Minibinder design review: acyl dehydratase from Desulfobacterales

Target sequence: MGKKYFEDLYDGEHLNCQPVLMTKEAIIEFGKQFDPQPFHIDENAAKKSIFDGLVASSLHTLSACTLVVVEAQGNLAILSGVGMHEVNMFNPVRPGDTLSVEAWWTELKRESKGLPS

Starting binder sequence: LPPGVRPARARLVVVPLDDRGPDPEAREAALDVIRRGRYVEALREIFRRNPDASVVSVASADFAVERRR

Modelled complex:
């Protein structure tokens, strides 16, 4: 099975991402390491917060999404990540939530500004 | 970006598999952002499977992908 390259992608192509289970233990562990707000790491503090219970860091949610997107890329010839844009968080993630990531390629015909190919 | 690579953008919509009926205003705000993009087909499938699905987040992730030489 050979590598896939940019020319092998098409606009609107869905990435087949696996679901992500967000366990309480993972939420607390991620919070302690990377985003130690009380409502991410301490159930009692979280219960007293506006969230009324433990919630995952938004950074954890983004990291989990990145994991399943990268896994779905398979043998695609990635040089690097370039950035994340237009990130919006609308609802908290709670212990036991399973996240479905719907993803697809877009804007593939766009030229790199100022860089001839 | 170096010659021989091109940017590829992945649009992401994150929803819970089992929706717990969250805030309708947050759902409409998420849908408004999503409608402005090329998410329409995926949205139809998500809401066909779960009409009460909530949106956790959206994002765009850009990757530098090598060109075939």
């Amino acid at each position: 099975m050979g590598k896939k390259y940019f020319e092998d992608l098409y606009d609107g192509e869905h990435l087949n991402c696996q679901p992500v289970l967000m366990t309480k233990e993972a939420i607390i562990e991620f919070g302690k390491q990377f985003d130690p707000q009380p409502f991410h790491i301490d159930e009692n503090a979280a219960k007293k917060s506006i969230f009324d219970g433990l919630v995952a860091s938004s950074l954890h949610t983004l990291s989990a999404c990145t994991l399943v997107v990268v896994e779905a890329q398979g043998n695609l010839a990635i040089l690097s990540g370039v950035g994340m844009h237009e990130v919006n968080m609308f609802n908290p993630v709670r212990p036991g939530d399973t996240l479905s990531v719907e993803a697809w390629w877009t804007e593939l015909k766009r030229e790199s500004k100022g860089l001839p190919s | 970006l170096p010659p021989g690579v091109r940017p590829a953008r992945a649009r992401l919509v994150v929803v819970p598999l089992d929706d717990r009926g969250p805030d309708p205003e947050a759902r409409e705000a998420a849908l408004d952002v999503i409608r402005r993009g090329r998410y329409v087909e995926a949205l139809r499938e998500i809401f066909r499977r779960n009409p009460d699905a909530s949106v956790v987040s959206v994002a765009s992730a850009d990757f530098a992908v090598e060109r075939r030489r």

All structures and binding outcomes here are computational predictions, and none has been measured.

Round 1. The binder mutation R38K leaves the score about level with that of the starting design. Neither arginine nor lysine makes a steady target contact from this loop position, so the exchange of one positive side chain for another probably has little to affect. The starting design stays.

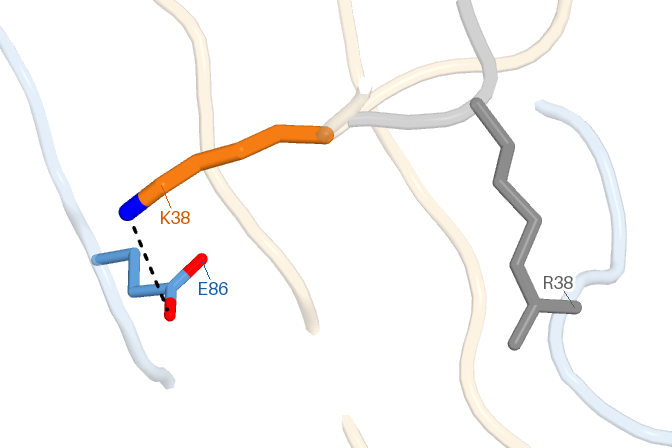
R38K near target Glu86, with the old binder laid onto the new pose; the old side chain is gray, the new one orange and target residues blue. Only one of the repeated predictions is pictured each time, with dashes for its possible hydrogen bonds; the text goes by what most predictions agree on, which may be fewer bonds.

Round 2. R6I, L17Y and A64E together are superior by the score and become the best design so far. The binder's first strand shifts along the target: residue 17 trades its backbone pairing with target Thr98 for Ser100, while binder Arg9 moves from Thr106 to Lys109. The larger Tyr17 lies against target Ser100 and Glu102, whereas Ile6 loses the old arginine's contacts with Phe6, Arg110 and Glu111.

On the second strand, Glu64 keeps alanine's backbone hydrogen bonds to target Leu79 and Ser80, and its longer side chain adds packing against Leu79 and Val82 and a hydrogen bond to Ser112. That reach may help, but no single mutation can be credited.

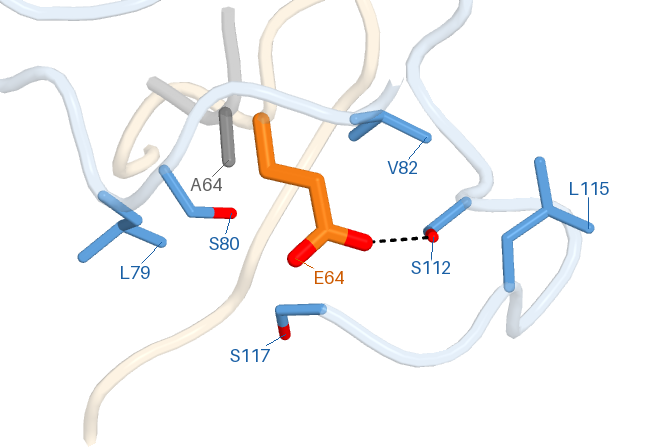
A64E with target Leu79, Ser80, Val82, Ser112, Leu115 and Ser117.

Round 3. With P7Y, I46N and D62Y, the design is far inferior by the score and is dropped. No reliable pose emerges. Previously, binder Pro7 touched target Ser112, Ile46 touched Glu102, and Asp62 hydrogen-bonded to Val82, Gly83 and His85. Two bulky rings and a polar replacement for a hydrophobic helix residue could each be disruptive.

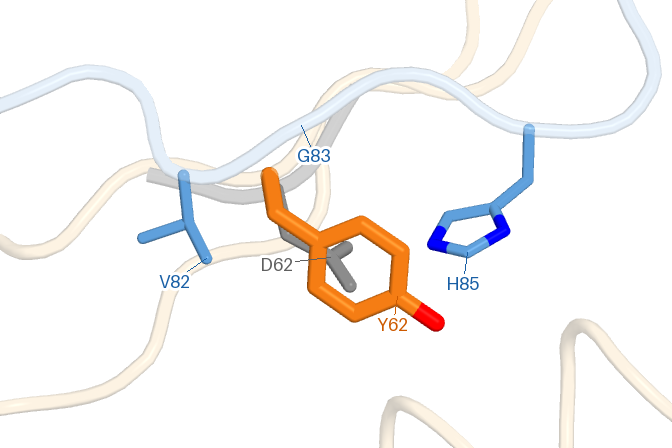
D62Y with target Val82, Gly83 and His85.

Round 4. A29M, V55A and D62N also make a variant that is far inferior by the score, and it is discarded. Met29 still touches target Phe90, and Asn62 keeps the aspartate's hydrogen bonds. Ala55 retains the backbone bond to target Asn91 but loses valine's packing against Phe90, a contact that binder Ala26 also loses. Poorer coverage of this aromatic ring is a plausible cause, though the three effects cannot be separated.

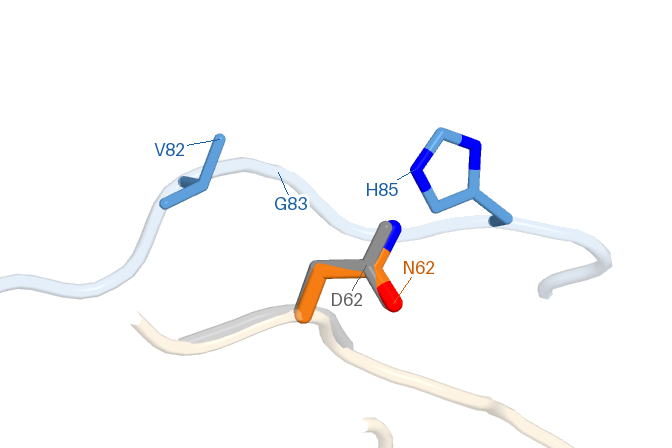
D62N with target Val82, Gly83 and His85.

Round 5. A29R alone makes no appreciable difference to the score and is not kept. Like alanine, arginine rests against target Phe90 from the first helix, presumably through its hydrocarbon stem. Elsewhere, hydrogen bonds to target His85 and Glu86 appear while a salt bridge to Glu86 disappears. The position seems to have room for a long, flexible side chain without rewarding it.

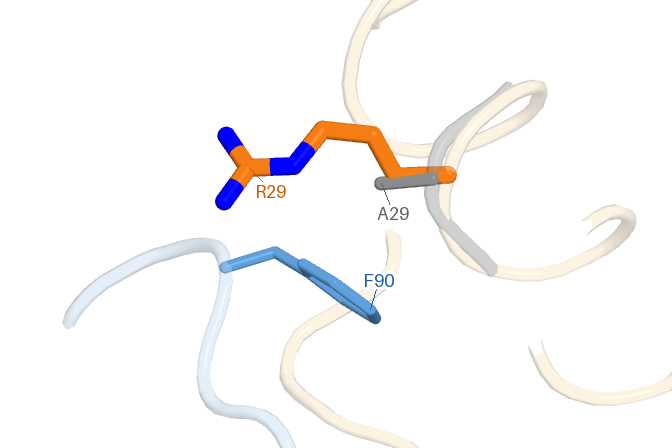
A29R with target Phe90.

Round 6. The combination Y17L, A30M and R36Y is inferior by the score to the best design so far and is set aside. Met30 loses alanine's contact with target Phe90, and Tyr36 cannot make arginine's salt bridge to Glu86. The first strand also slides back, pairing Leu17 with target Thr98 and Arg9 with Thr106 as at the start. Either the lost helix contacts or the shift could be responsible.

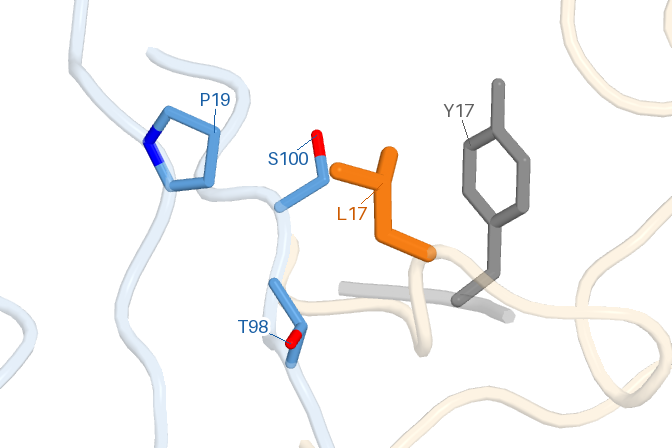
Y17L with target Pro19, Thr98 and Ser100, the old binder laid onto the new pose.

Round 7. By the score, D62E is superior, and it is carried forward. Glu62 preserves the backbone bonds to target Val82 and Gly83, but exchanges aspartate's hydrogen bond to His85 for packing against Val82 and His85. Hydrogen bonds nearby also rearrange, with binder Ser57 and Ser60 gaining bonds to target Asn88 and Glu86. This gain belongs to one mutation, probably because the extra methylene gives better surface contact while keeping the charge.

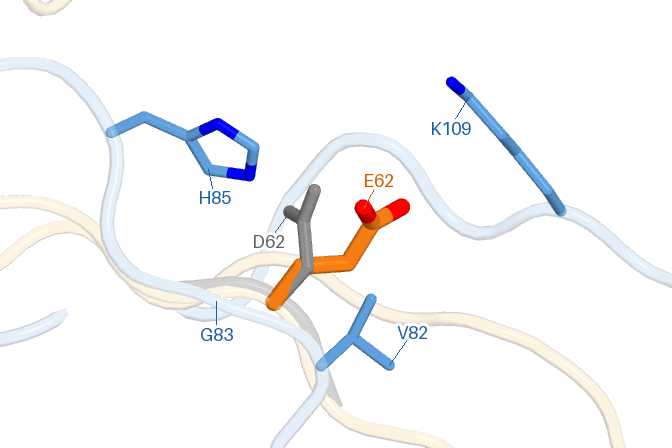
D62E with target Val82, Gly83, His85 and Lys109.

Round 8. A10N, R38N and E66L yield a far inferior score and are rejected. Asn10 still touches target Trp105, but places a polar amide against a ring that alanine may suit better. Asn38 gives up only glancing contacts. Leu66 keeps the backbone bonds to target Phe6 and Ala77 and packs against Ala77, but loses glutamate's contacts with Tyr5 and Leu79. A more hydrophobic side chain does not necessarily pack more extensively.

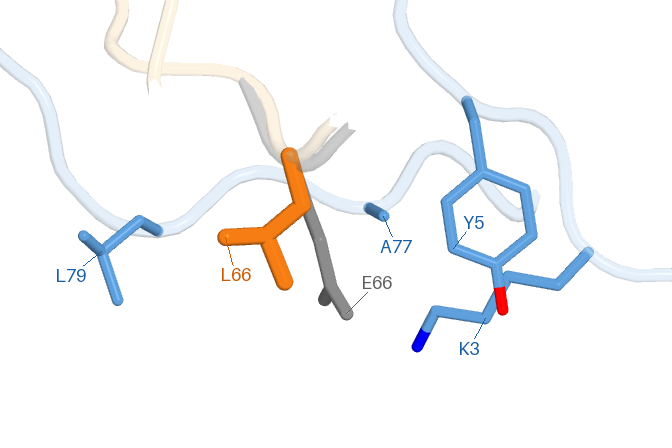
E66L with target Lys3, Tyr5, Ala77 and Leu79.

Round 9. The variant carrying P16V, R35K and V58L ranks far inferior and is not adopted. Its placement on the target is uncertain, so only the old contacts offer clues. Binder Pro16 touched target Cys65, Arg35 had no steady partner, and Val58 paired with Asn88 while packing against Phe90. Leucine is larger and less strand-favoring than valine, which might matter here, but the cause is unresolved.

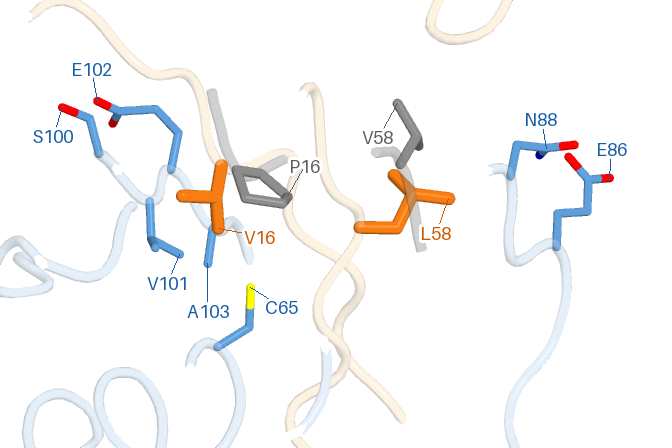
V58L and P16V laid onto the earlier design's pose, with target Cys65, Glu86, Asn88 and Ser100 to Ala103.

Round 10. A8M, V65Q and R67K leave the design far inferior by the score, so none is kept. The model cannot place this binder with confidence. Binder Ala8 and Val65 both lay against target Phe6, with Val65 also touching Leu76, and Arg67 formed a salt bridge with Glu7. Methionine may crowd this hydrophobic patch and glutamine may be too polar for it, while lysine at least preserves the charge.

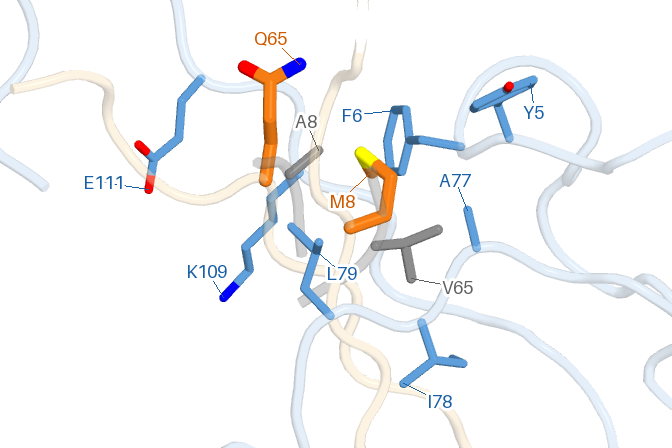
A8M and V65Q laid onto the earlier design's pose, with target residues including Phe6, Ala77, Ile78 and Leu79.

Round 11. Mutating L1F, R9L and L12M gives a far inferior result, and the best design so far stands. Position 1 had little contact to lose. Leu9 lacks arginine's packing against target Val82 and its backbone bond to Lys109. Leu12 had touched target Leu15, Val69, Ala103, Trp104 and Trp105, of which Met12 retains only Val69. The losses at positions 9 and 12 suggest a less securely seated first strand.

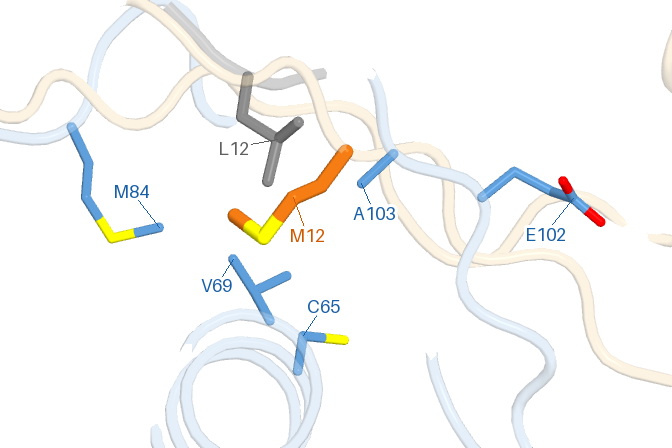
L12M with target Cys65, Val69, Met84, Glu102 and Ala103, the old binder laid onto the new pose.

Round 12. The score for V15D, V55F and R67L is far inferior, and the set is abandoned. There is no dependable pose. Binder Val15 paired with target Glu102, so aspartate would bring a poor strand former close to a like charge. Phe55 adds bulk where valine met target Phe90, and Leu67 cannot form the salt bridge to Glu7. Any of these could contribute.

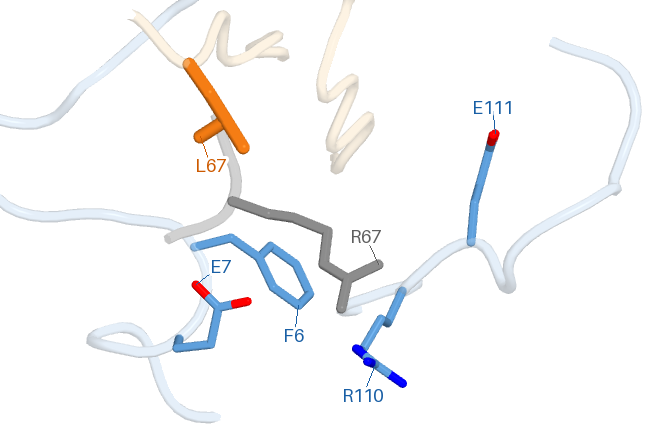
R67L laid onto the earlier design's pose, with target Phe6, Glu7, Arg110 and Glu111.

Round 13. A61H, E62Y and R67W prove far inferior by the score and go no further. The predicted complex is unreliable. Rings replace the small Ala61, which only grazed target Gly83 to His85, the Glu62 that packed against Val82 and His85, and the Arg67 that paired with Glu7. Crowding along the second strand is possible. Tyr62 was also present in round 3, but neither round isolates it.

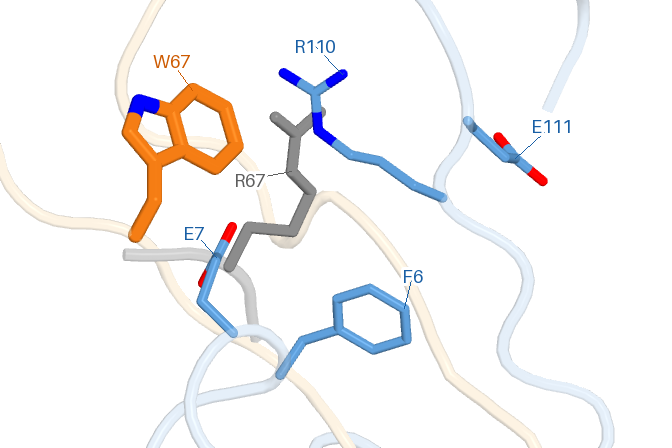
R67W laid onto the earlier design's pose, with target Phe6, Glu7, Arg110 and Glu111.

Round 14. Combining R11F, A26L and Y39D produces a far inferior score, and the mutations are dropped. No trustworthy binding arrangement is found. Phe11 cannot make arginine's salt bridge to target Glu107, and Leu26 enlarges a residue beside Phe90. Asp39 removes a helix tyrosine that covered target Gly12, Trp104 and Thr106 and hydrogen-bonded to Thr106. Losing that broad contact may be costly, though it is not tested alone.

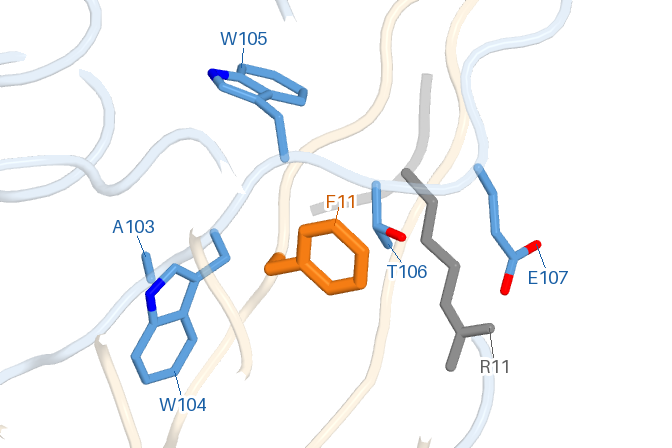
R11F laid onto the earlier design's pose, with target Ala103 to Glu107.

Round 15. P16V, D18N and R35K are superior by the score, making this the best design so far. Val16 keeps proline's contact with target Cys65 and adds Leu99, and valine generally suits a strand better. Asp18 sat near the like charge of target Asp97, whereas neutral Asn18 hydrogen-bonds to it. Lys35, like the arginine, has no steady partner.

Better packing and relief of repulsion may both contribute. Since P16V and R35K also appeared in round 9, suspicion there shifts toward V58L, although Asn18 might instead compensate for them here.

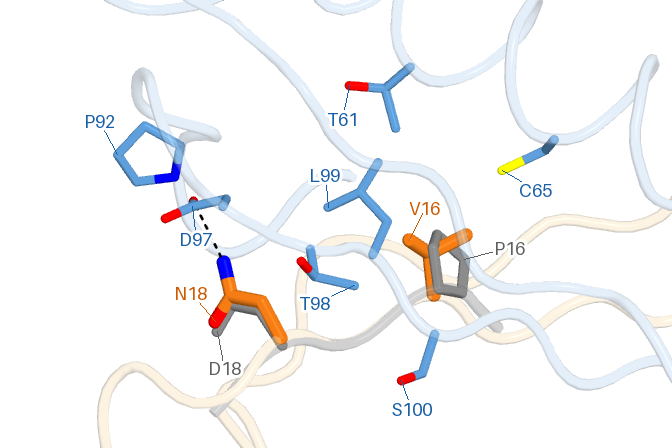
P16V and D18N with target Thr61, Cys65, Pro92 and Asp97 to Ser100.

Round 16. The score is essentially unmoved by V33T, and valine stays. Val33 packs against target Asn88 from the first helix, while the similarly shaped but more polar threonine only brushes Asn88 and Phe90. This contact appears to contribute little.

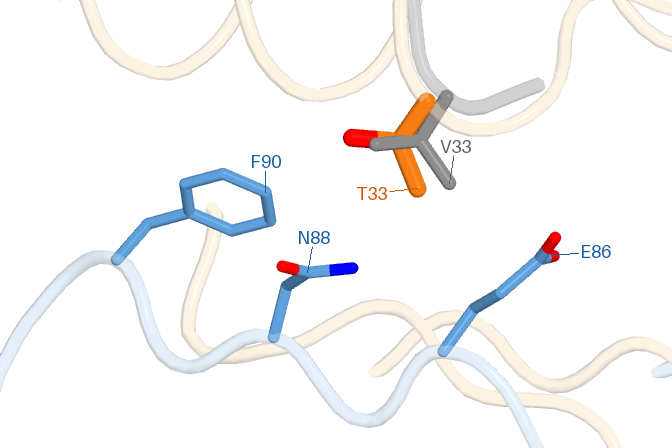
V33T with target Glu86, Asn88 and Phe90.

Round 17. Y17L, S57L and R67E score about the same as the best design so far, which is retained. Leu17 loses tyrosine's side-chain contacts with target Ser100 and Glu102 but keeps the Ser100 backbone pairing, so leucine alone does not force the shift seen in round 6. Leu57 adds target Leu62 to serine's contact with Met89. Glu67 gains a salt bridge to target Arg110 but now faces the like charge of Glu7, reversing arginine's situation. Gains and losses may cancel.

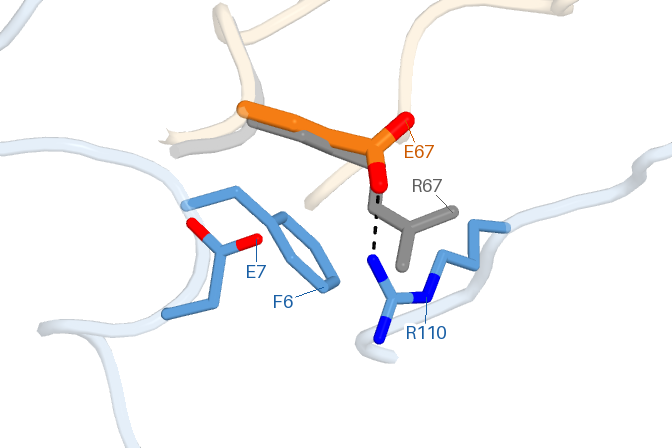
R67E with target Phe6, Glu7 and Arg110.

Round 18. With R11I, L12I and V33K the score is again comparable, and the mutations are not taken up. Ile11 keeps arginine's packing and its backbone bond to target Thr106, suggesting that the lost Glu107 salt bridge is dispensable. Ile12 no longer touches target Leu15 or Trp104 but retains Ala103 and Trp105, both of which Met12 lost. Lys33 meets target Asn88 as valine did.

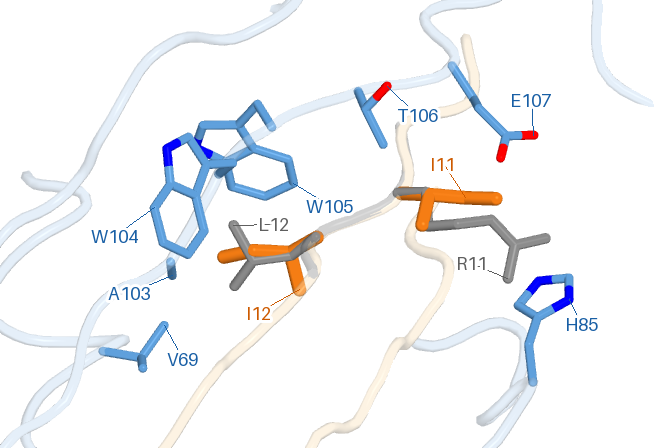
R11I and L12I with target Val69, His85 and Ala103 to Glu107.

The best design overall comes from round 15 and carries R6I, P16V, L17Y, D18N, R35K, D62E and A64E. It is far superior to the start by the score, with a confidently predicted interface.

Final binder sequence: LPPGVIPARARLVVVVYNDRGPDPEAREAALDVIKRGRYVEALREIFRRNPDASVVSVASAEFEVERRR

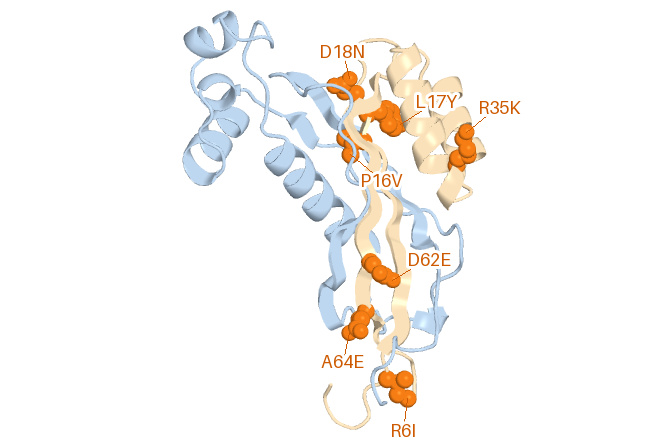
The final complex, with the target pale blue, the binder pale orange and side chains that differ from the start as orange spheres.

The predictions favor a binder that pairs two strands with the target's backbone, the first along target Ser100 to Lys109 and the second along Ala77 to Asn91. On the first, they favor a branched hydrophobic residue at 12 against target Ala103 and Trp105, valine at 16 against Cys65 and Leu99, and a neutral hydrogen-bonding residue at 18 beside Asp97. On the second, glutamate at 62 has the clearest support, and glutamates at 64 and 66 offer packing against target Leu79. Binder Val55 and Val58 cover target Phe90, Ala8 and Val65 cover Phe6, and Tyr39 covers Trp104, all worth preserving.

Binder positions 29 and 33 appear tolerant, and 67 seems to accept either charge between target Glu7 and Arg110. The predictions argue against extra bulk at tight strand contacts, polar residues on the hydrophobic patches and acidic residues beside target Asp97 or Glu102. These cautions come from combined mutations, so they are less certain for any one position.